# Side-chain swaps in a nanobody against a DUF982 protein

The target was a DUF982 domain-containing protein from the Rhizobium/Agrobacterium group.

Target sequence: MHNVIDVEFKMLWTAPVYLATSSRDGCLIQGPEDAIHFLSRRWPCERSSSYTRATEKCVAAVSHKIPVEASRAAFVIACLDAHLMSGSRSS

Starting nanobody, numbered sequentially: EVQLVESGGGLVQPGRSLTLSCAASGFDFILYYMGWYRQAPGKQRELVAAILGSDIYYADSVKGRFTISRDNAKNSIYLQMNSLRPEDTALYYCAAASRYDINRLYWGQGTQVTVSS

Modelled complex:
Amino acid sequence: MHNVIDVEFKMLWTAPVYLATSSRDGCLIQGPEDAIHFLSRRWPCERSSSYTRATEKCVAAVSHKIPVEASRAAFVIACLDAHLMSGSRSS
Amino acid sequence: EVQLVESGGGLVQPGRSLTLSCAASGFDFILYYMGWYRQAPGKQRELVAAILGSDIYYADSVKGRFTISRDNAKNSIYLQMNSLRPEDTALYYCAAASRYDINRLYWGQGTQVTVSS
């Protein structure tokens, strides 16, 4: 249901973020609204300063205060800081 | 092939400065998040600073003391570390992740920074 409605006004990043989490259920994050939902409801880690920054940037993007792509960068940085990708192991 | 080569580590006294360098090859900076992680003995590896384009992030523990930068002509990133403290002692790693596939993170070999009297 959400995907059918989101096409009209949902903010999208030029490329989504796919998280291959250790839970076997990958998550597709298409924009700052999806990111806010993931950060607030599905974040499996400590809420560090990178988490707080990502939340602030995504909220700002939804409010049209910053470019939408800036929220993507902040979200990705939070994911990298939290080691959410199972592939974050060394080479 | 992605390659990351760190340099610039060493032993310094508290309050001194060091500059770390990471030479990268095999990718375009515009397509990759790049950053510095560190791992102190007995601790988990932590993100210290990251850069993608003009978007820069610092961990709270280093904000105001460390500065990340890039030189596109040299395919390099740098970490200027000022006012070094003993708690900054760690193995520092350069890291890169594609903006399109953050599930594949690349690492350098690491460069040791030791801050001691």

All structures and binding changes were computed, not measured, and reflect how a structure prediction model scored each variant's interface.

## Trial 1: N103V

The binder's Asn103, in CDR3, hydrogen-bonded to the target backbone at Tyr18 and Ala20 and rested against Ala20 and Met85. With valine there, the design was predicted to bind worse than the parent, the best design so far. Val103 touched only Met85, probably because a nonpolar side chain cannot make those hydrogen bonds.

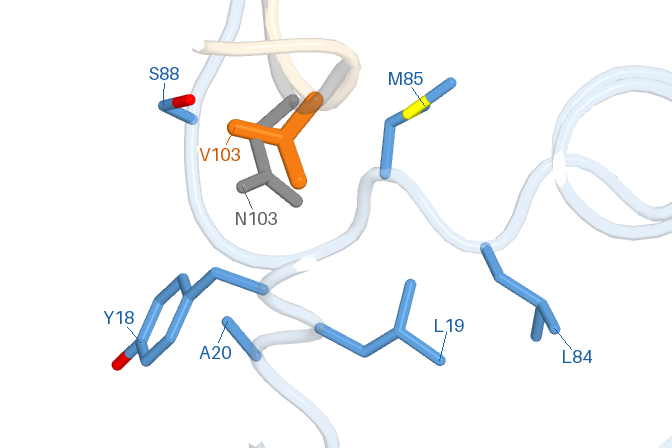
N103V near target Tyr18, Ala20 and Met85, with the old side chain gray, the new one orange and target residues blue. Each close-up shows one of several predicted models, with close polar atoms joined by dashes; the text counts only contacts that most of the models share.

## Trial 2: D28K

This swap reversed the charge of Asp28, a CDR1 residue with no lasting target contact. The score was essentially unchanged, and the parent stayed. Lys28 found no steady partner either, suggesting that the position lay outside the interface.

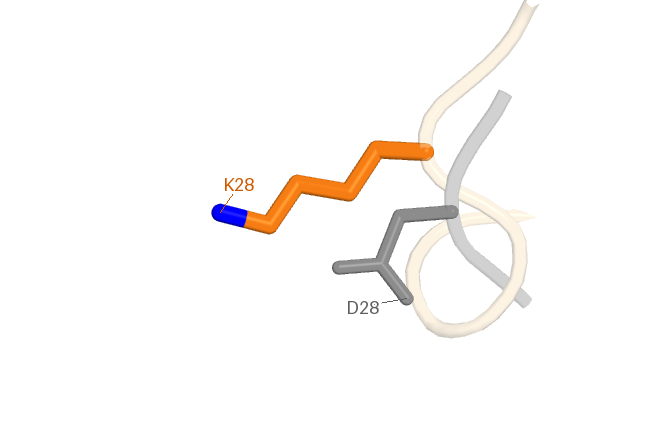
D28K, with no target residue near enough to draw.

## Trial 3: Y57L

Tyr57 in CDR2 hydrogen-bonded to target Ser49 and lay against Ser50, Arg53 and Ile77, all in helices. The leucine variant was far inferior by the score and was dropped. It could not be placed reliably on the target, perhaps because leucine lacks both the broad ring and the hydroxyl.

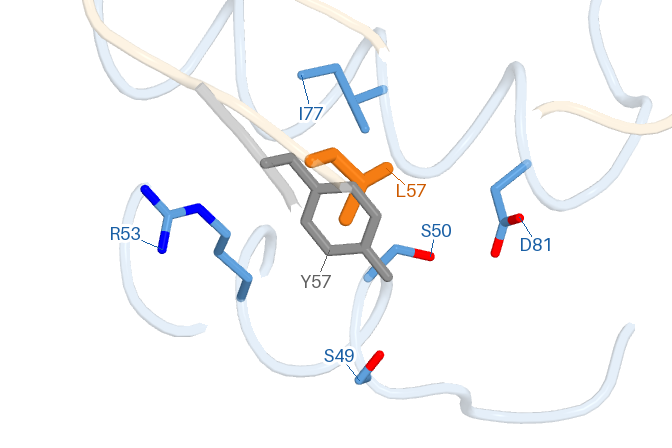
Y57L beside target Ser49, Ser50, Arg53 and Ile77.

## Trial 4: R99V

Arg99 in CDR3 hydrogen-bonded through its backbone to target Arg72, with their positive charges close together. Valine scored about level with the parent, which was retained. The backbone bond survived, so removing the like charge apparently offered little on its own.

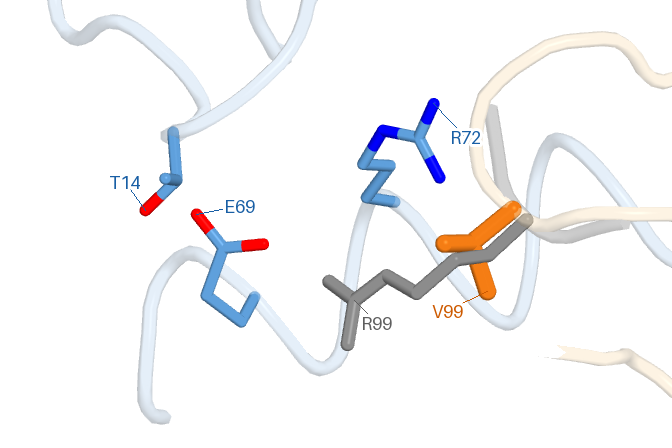
R99V near target Thr14, Glu69 and Arg72.

## Trial 5: I102W

Ile102 in CDR3 nestled among the target's hydrophobic Val17, Leu19, Val76 and Met85. The tryptophan variant was predicted to bind far worse and was discarded. No dependable binding arrangement emerged, possibly because the indole was too bulky for this patch.

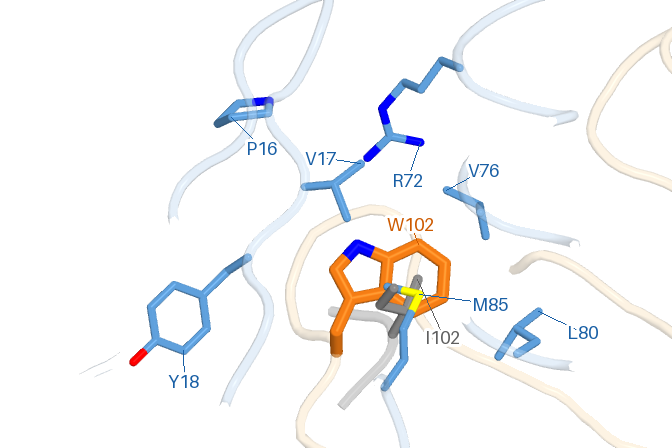
I102W among target Val17, Val76, Leu80 and Met85.

## Trial 6: I102T

Small, polar threonine next replaced Ile102 against the same hydrophobic patch. It was inferior by the score, so isoleucine stayed. Thr102 hydrogen-bonded to the backbone of target Tyr18 but kept only Met85 as a packing partner, while binder Asn103 lost its bonds to the target backbone. The new bond apparently did not repay those losses.

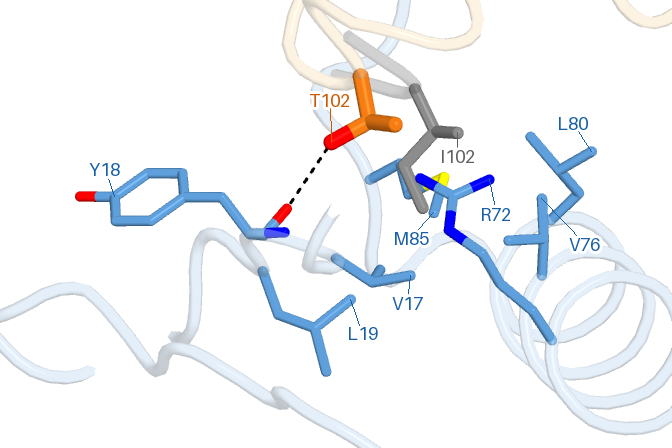
I102T near target Val17, Tyr18, Val76 and Met85.

## Trial 7: R99Y

Tyrosine replaced Arg99, whose backbone bonded to the like-charged target Arg72. This design was predicted to bind better and became the parent. Tyr99 kept that bond, packed against target Ala15 and Arg72, and hydrogen-bonded to Glu69. Since valine had removed the charge without benefit, the added contacts were the likely source of the gain.

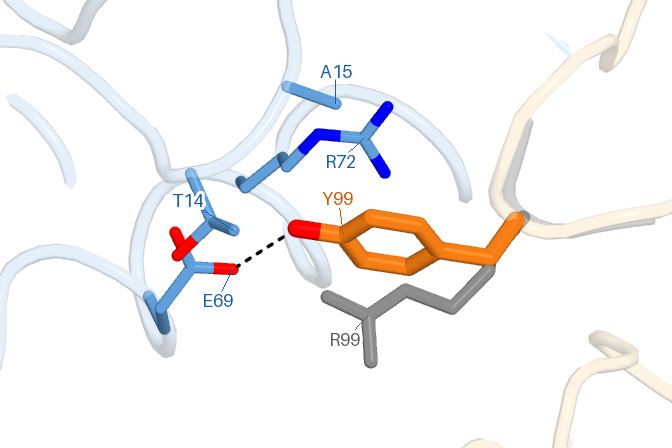
R99Y beside target Ala15, Glu69 and Arg72.

## Trial 8: D55E

Asp55 in CDR2 formed a salt bridge with target Arg53 and touched Ala73. Glutamate was superior by the score and joined R99Y in the parent. Glu55 preserved these contacts and also paired with target Lys57, presumably because its extra methylene carried the carboxylate farther along the helix.

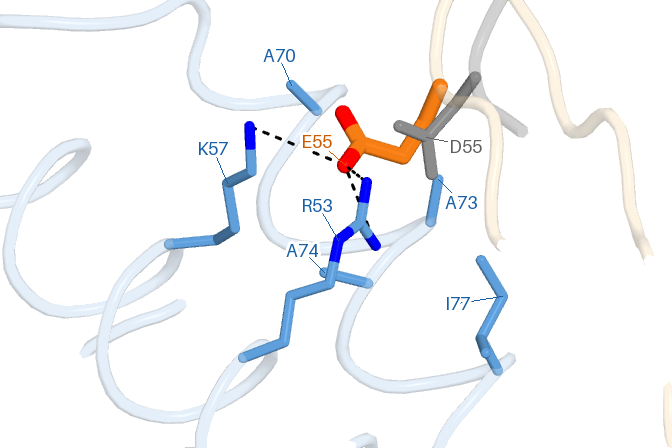
D55E near target Arg53, Lys57 and Ala73.

## Trial 9: I102E

In the updated parent, Ile102 contacted target Val17, Val76 and Met85. Predicted binding worsened with glutamate, and the swap was dropped. Glu102 only grazed target Tyr18 and Ser86, consistent with the cost of burying a charge among nonpolar side chains.

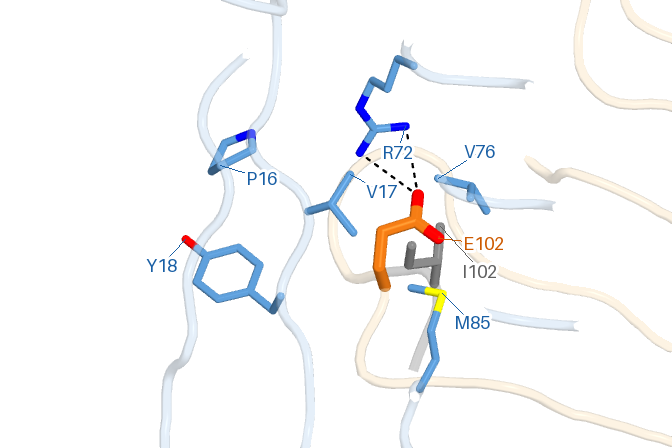
I102E near target Val17, Tyr18, Val76 and Met85.

## Trial 10: E55R

Arginine replaced Glu55, the salt-bridge partner of target Arg53 and Lys57. By the score, the result was far inferior to the parent. Arg55 lay against target Glu69, Ala70 and Ala73 without a salt bridge, and binder Ile56 lost its backbone bond to Arg53. Repulsion had probably replaced attraction.

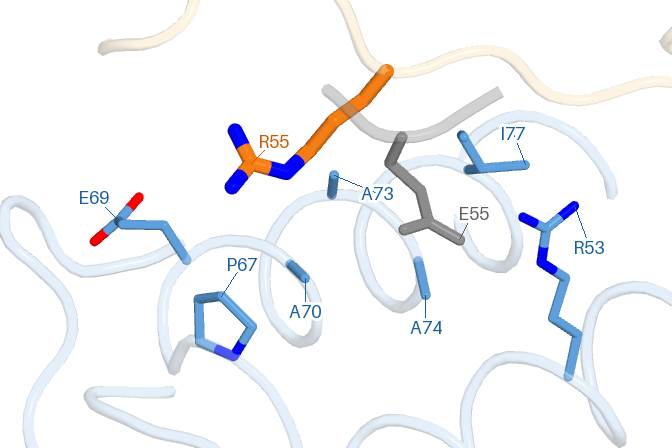
E55R among target Arg53, Glu69, Ala70 and Ala73.

## Trial 11: Y99E

The parent's Tyr99 packed against target Ala15 and Arg72 and hydrogen-bonded to Glu69, Arg72 and the Ala15 backbone. The glutamate variant was predicted to bind worse and was set aside. Glu99 retained only its backbone bond to Arg72, and binder Tyr33 lost its own bond to that arginine. An opposite charge was seemingly no substitute for tyrosine's ring and hydroxyl.

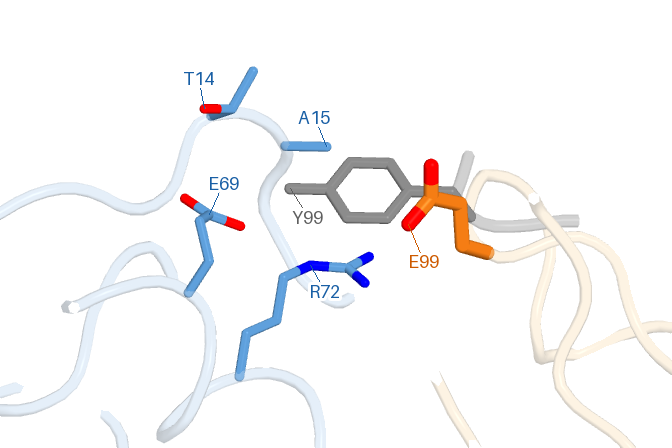
Y99E beside target Ala15, Glu69 and Arg72.

## Trial 12: A50Y

Ala50 in CDR2 made only glancing contact with target Ile77. Tyrosine proved inferior by the score, so alanine remained. Tyr50 packed against target Ile77 and Leu80, but binder Leu52 lost contact with target Val76, suggesting that the added bulk disturbed the neighboring fit.

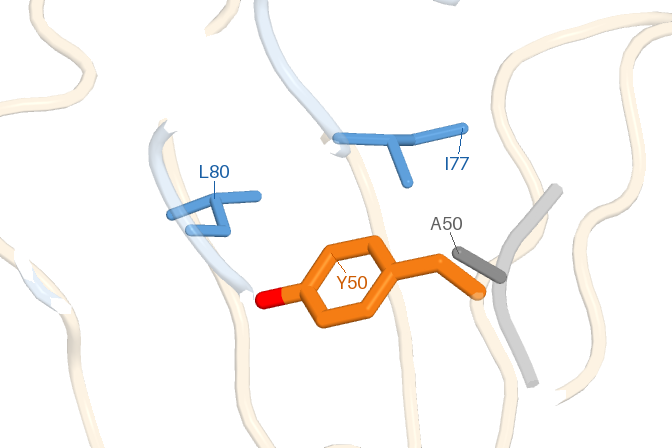
A50Y next to target Ile77 and Leu80.

## Trial 13: E55Q

Glutamine, similar in size but neutral, replaced Glu55 opposite target Arg53 and Lys57. The variant was predicted to bind worse and was not kept. Gln55 touched target Ala70 and Ala73, but the salt bridges were gone. Together with the larger loss for arginine, this suggested that negative charge mattered as well as reach.

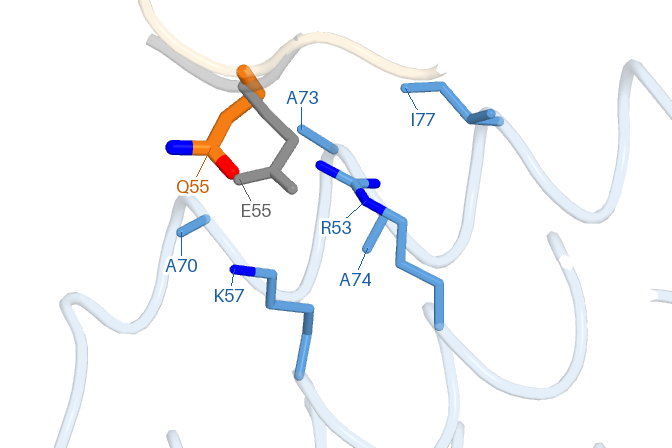
E55Q near target Arg53, Lys57, Ala70 and Ala73.

## Trial 14: L52V

Leu52 in CDR2 sat against Ala73, Val76 and Ile77 on a target helix. Valine was comparable by the score, leaving the parent in place. Val52 reached the same residues, which probably explained why the shorter side chain was tolerated.

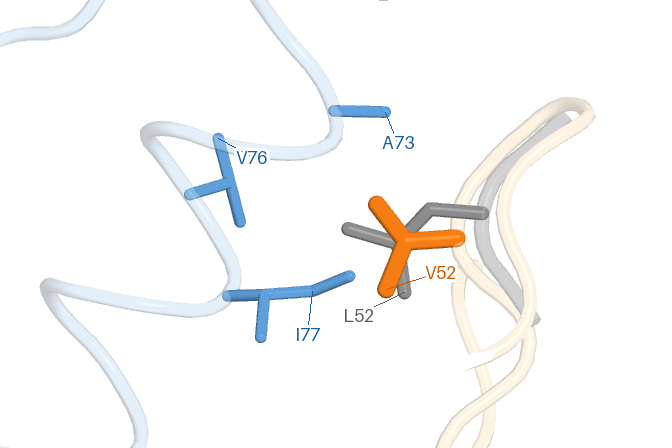
L52V beside target Ala73, Val76 and Ile77.

## Trial 15: I102Y

Tyrosine took the place of Ile102 among target Val17, Val76 and Met85. The design was predicted to bind far worse than the parent. Tyr102 gained packing and a hydrogen bond at target Tyr18 but lost Val76, and binder Asn103 no longer bonded to target Ala20. As with tryptophan, a large ring seemed to fit poorly.

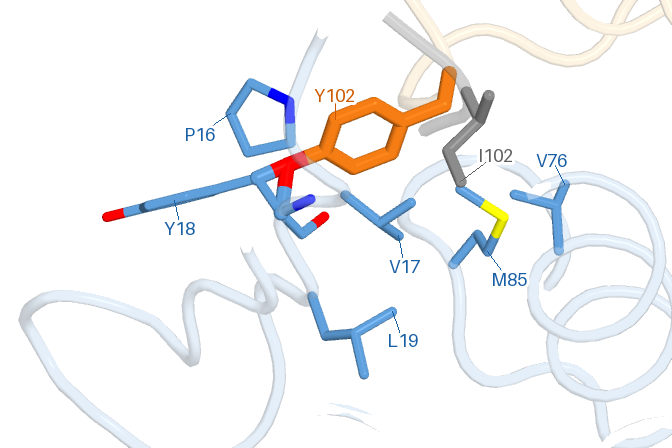
I102Y among target Val17, Tyr18, Val76 and Met85.

## Trial 16: L52Y

This swap put tyrosine where Leu52 met target Ala73, Val76 and Ile77. It was superior by the score and was carried forward. Tyr52 packed only against Ala73, which binder Tyr33 now touched too. These contacts did not clearly explain the gain.

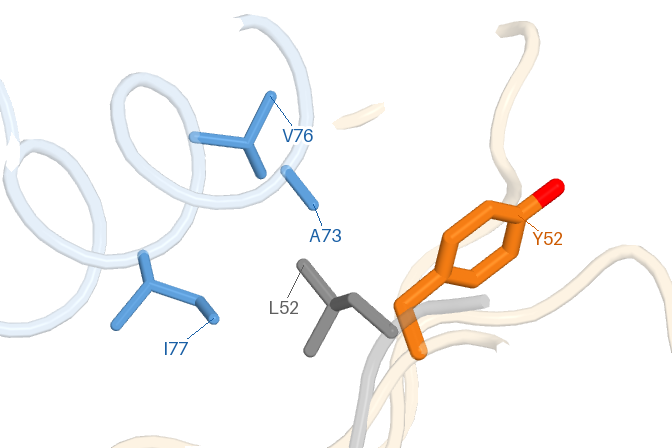
L52Y beside target Ala73, Val76 and Ile77.

## The final design: L52Y/D55E/R99Y

The best design overall carried L52Y/D55E/R99Y. It was predicted to bind far better than the starting nanobody, with a confidently modelled interface.

Final sequence: EVQLVESGGGLVQPGRSLTLSCAASGFDFILYYMGWYRQAPGKQRELVAAIYGSEIYYADSVKGRFTISRDNAKNSIYLQMNSLRPEDTALYYCAAASYYDINRLYWGQGTQVTVSS

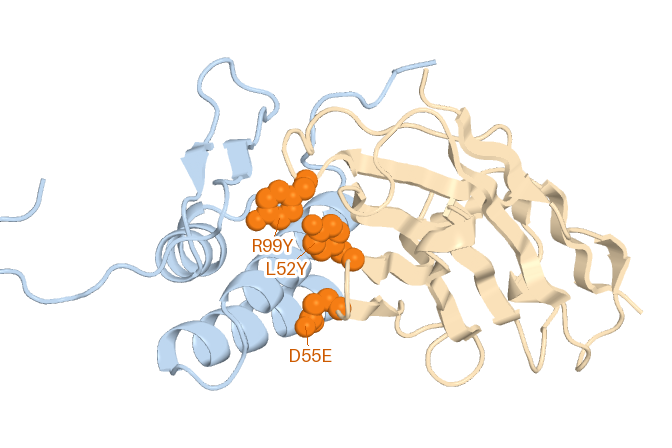
The final complex, with the target pale blue, the binder pale orange and the L52Y/D55E/R99Y side chains as orange spheres.

## What the predictions favored

In the binder's CDR3, the predictions favored tyrosine at 99 to engage target Ala15, Glu69 and Arg72, compact hydrophobic isoleucine at 102 against Val17, Val76 and Met85, and asparagine at 103 to bond with the target backbone.

In CDR2, they favored a long acidic side chain at 55 facing target Arg53 and Lys57, tyrosines at 52 and 57 against the helices, and small alanine at 50. Binder Tyr33, Tyr37, Arg45 and Leu47 also contacted the target, though no swap tested them.

The predictions argued against aromatic, polar or acidic residues at 102, a neutral or positive residue at 55, a bulky ring at 50, and giving up the hydrogen-bonding side chains at 57, 99 or 103. New contacts alone did not guarantee a predicted gain, particularly when neighboring residues lost theirs.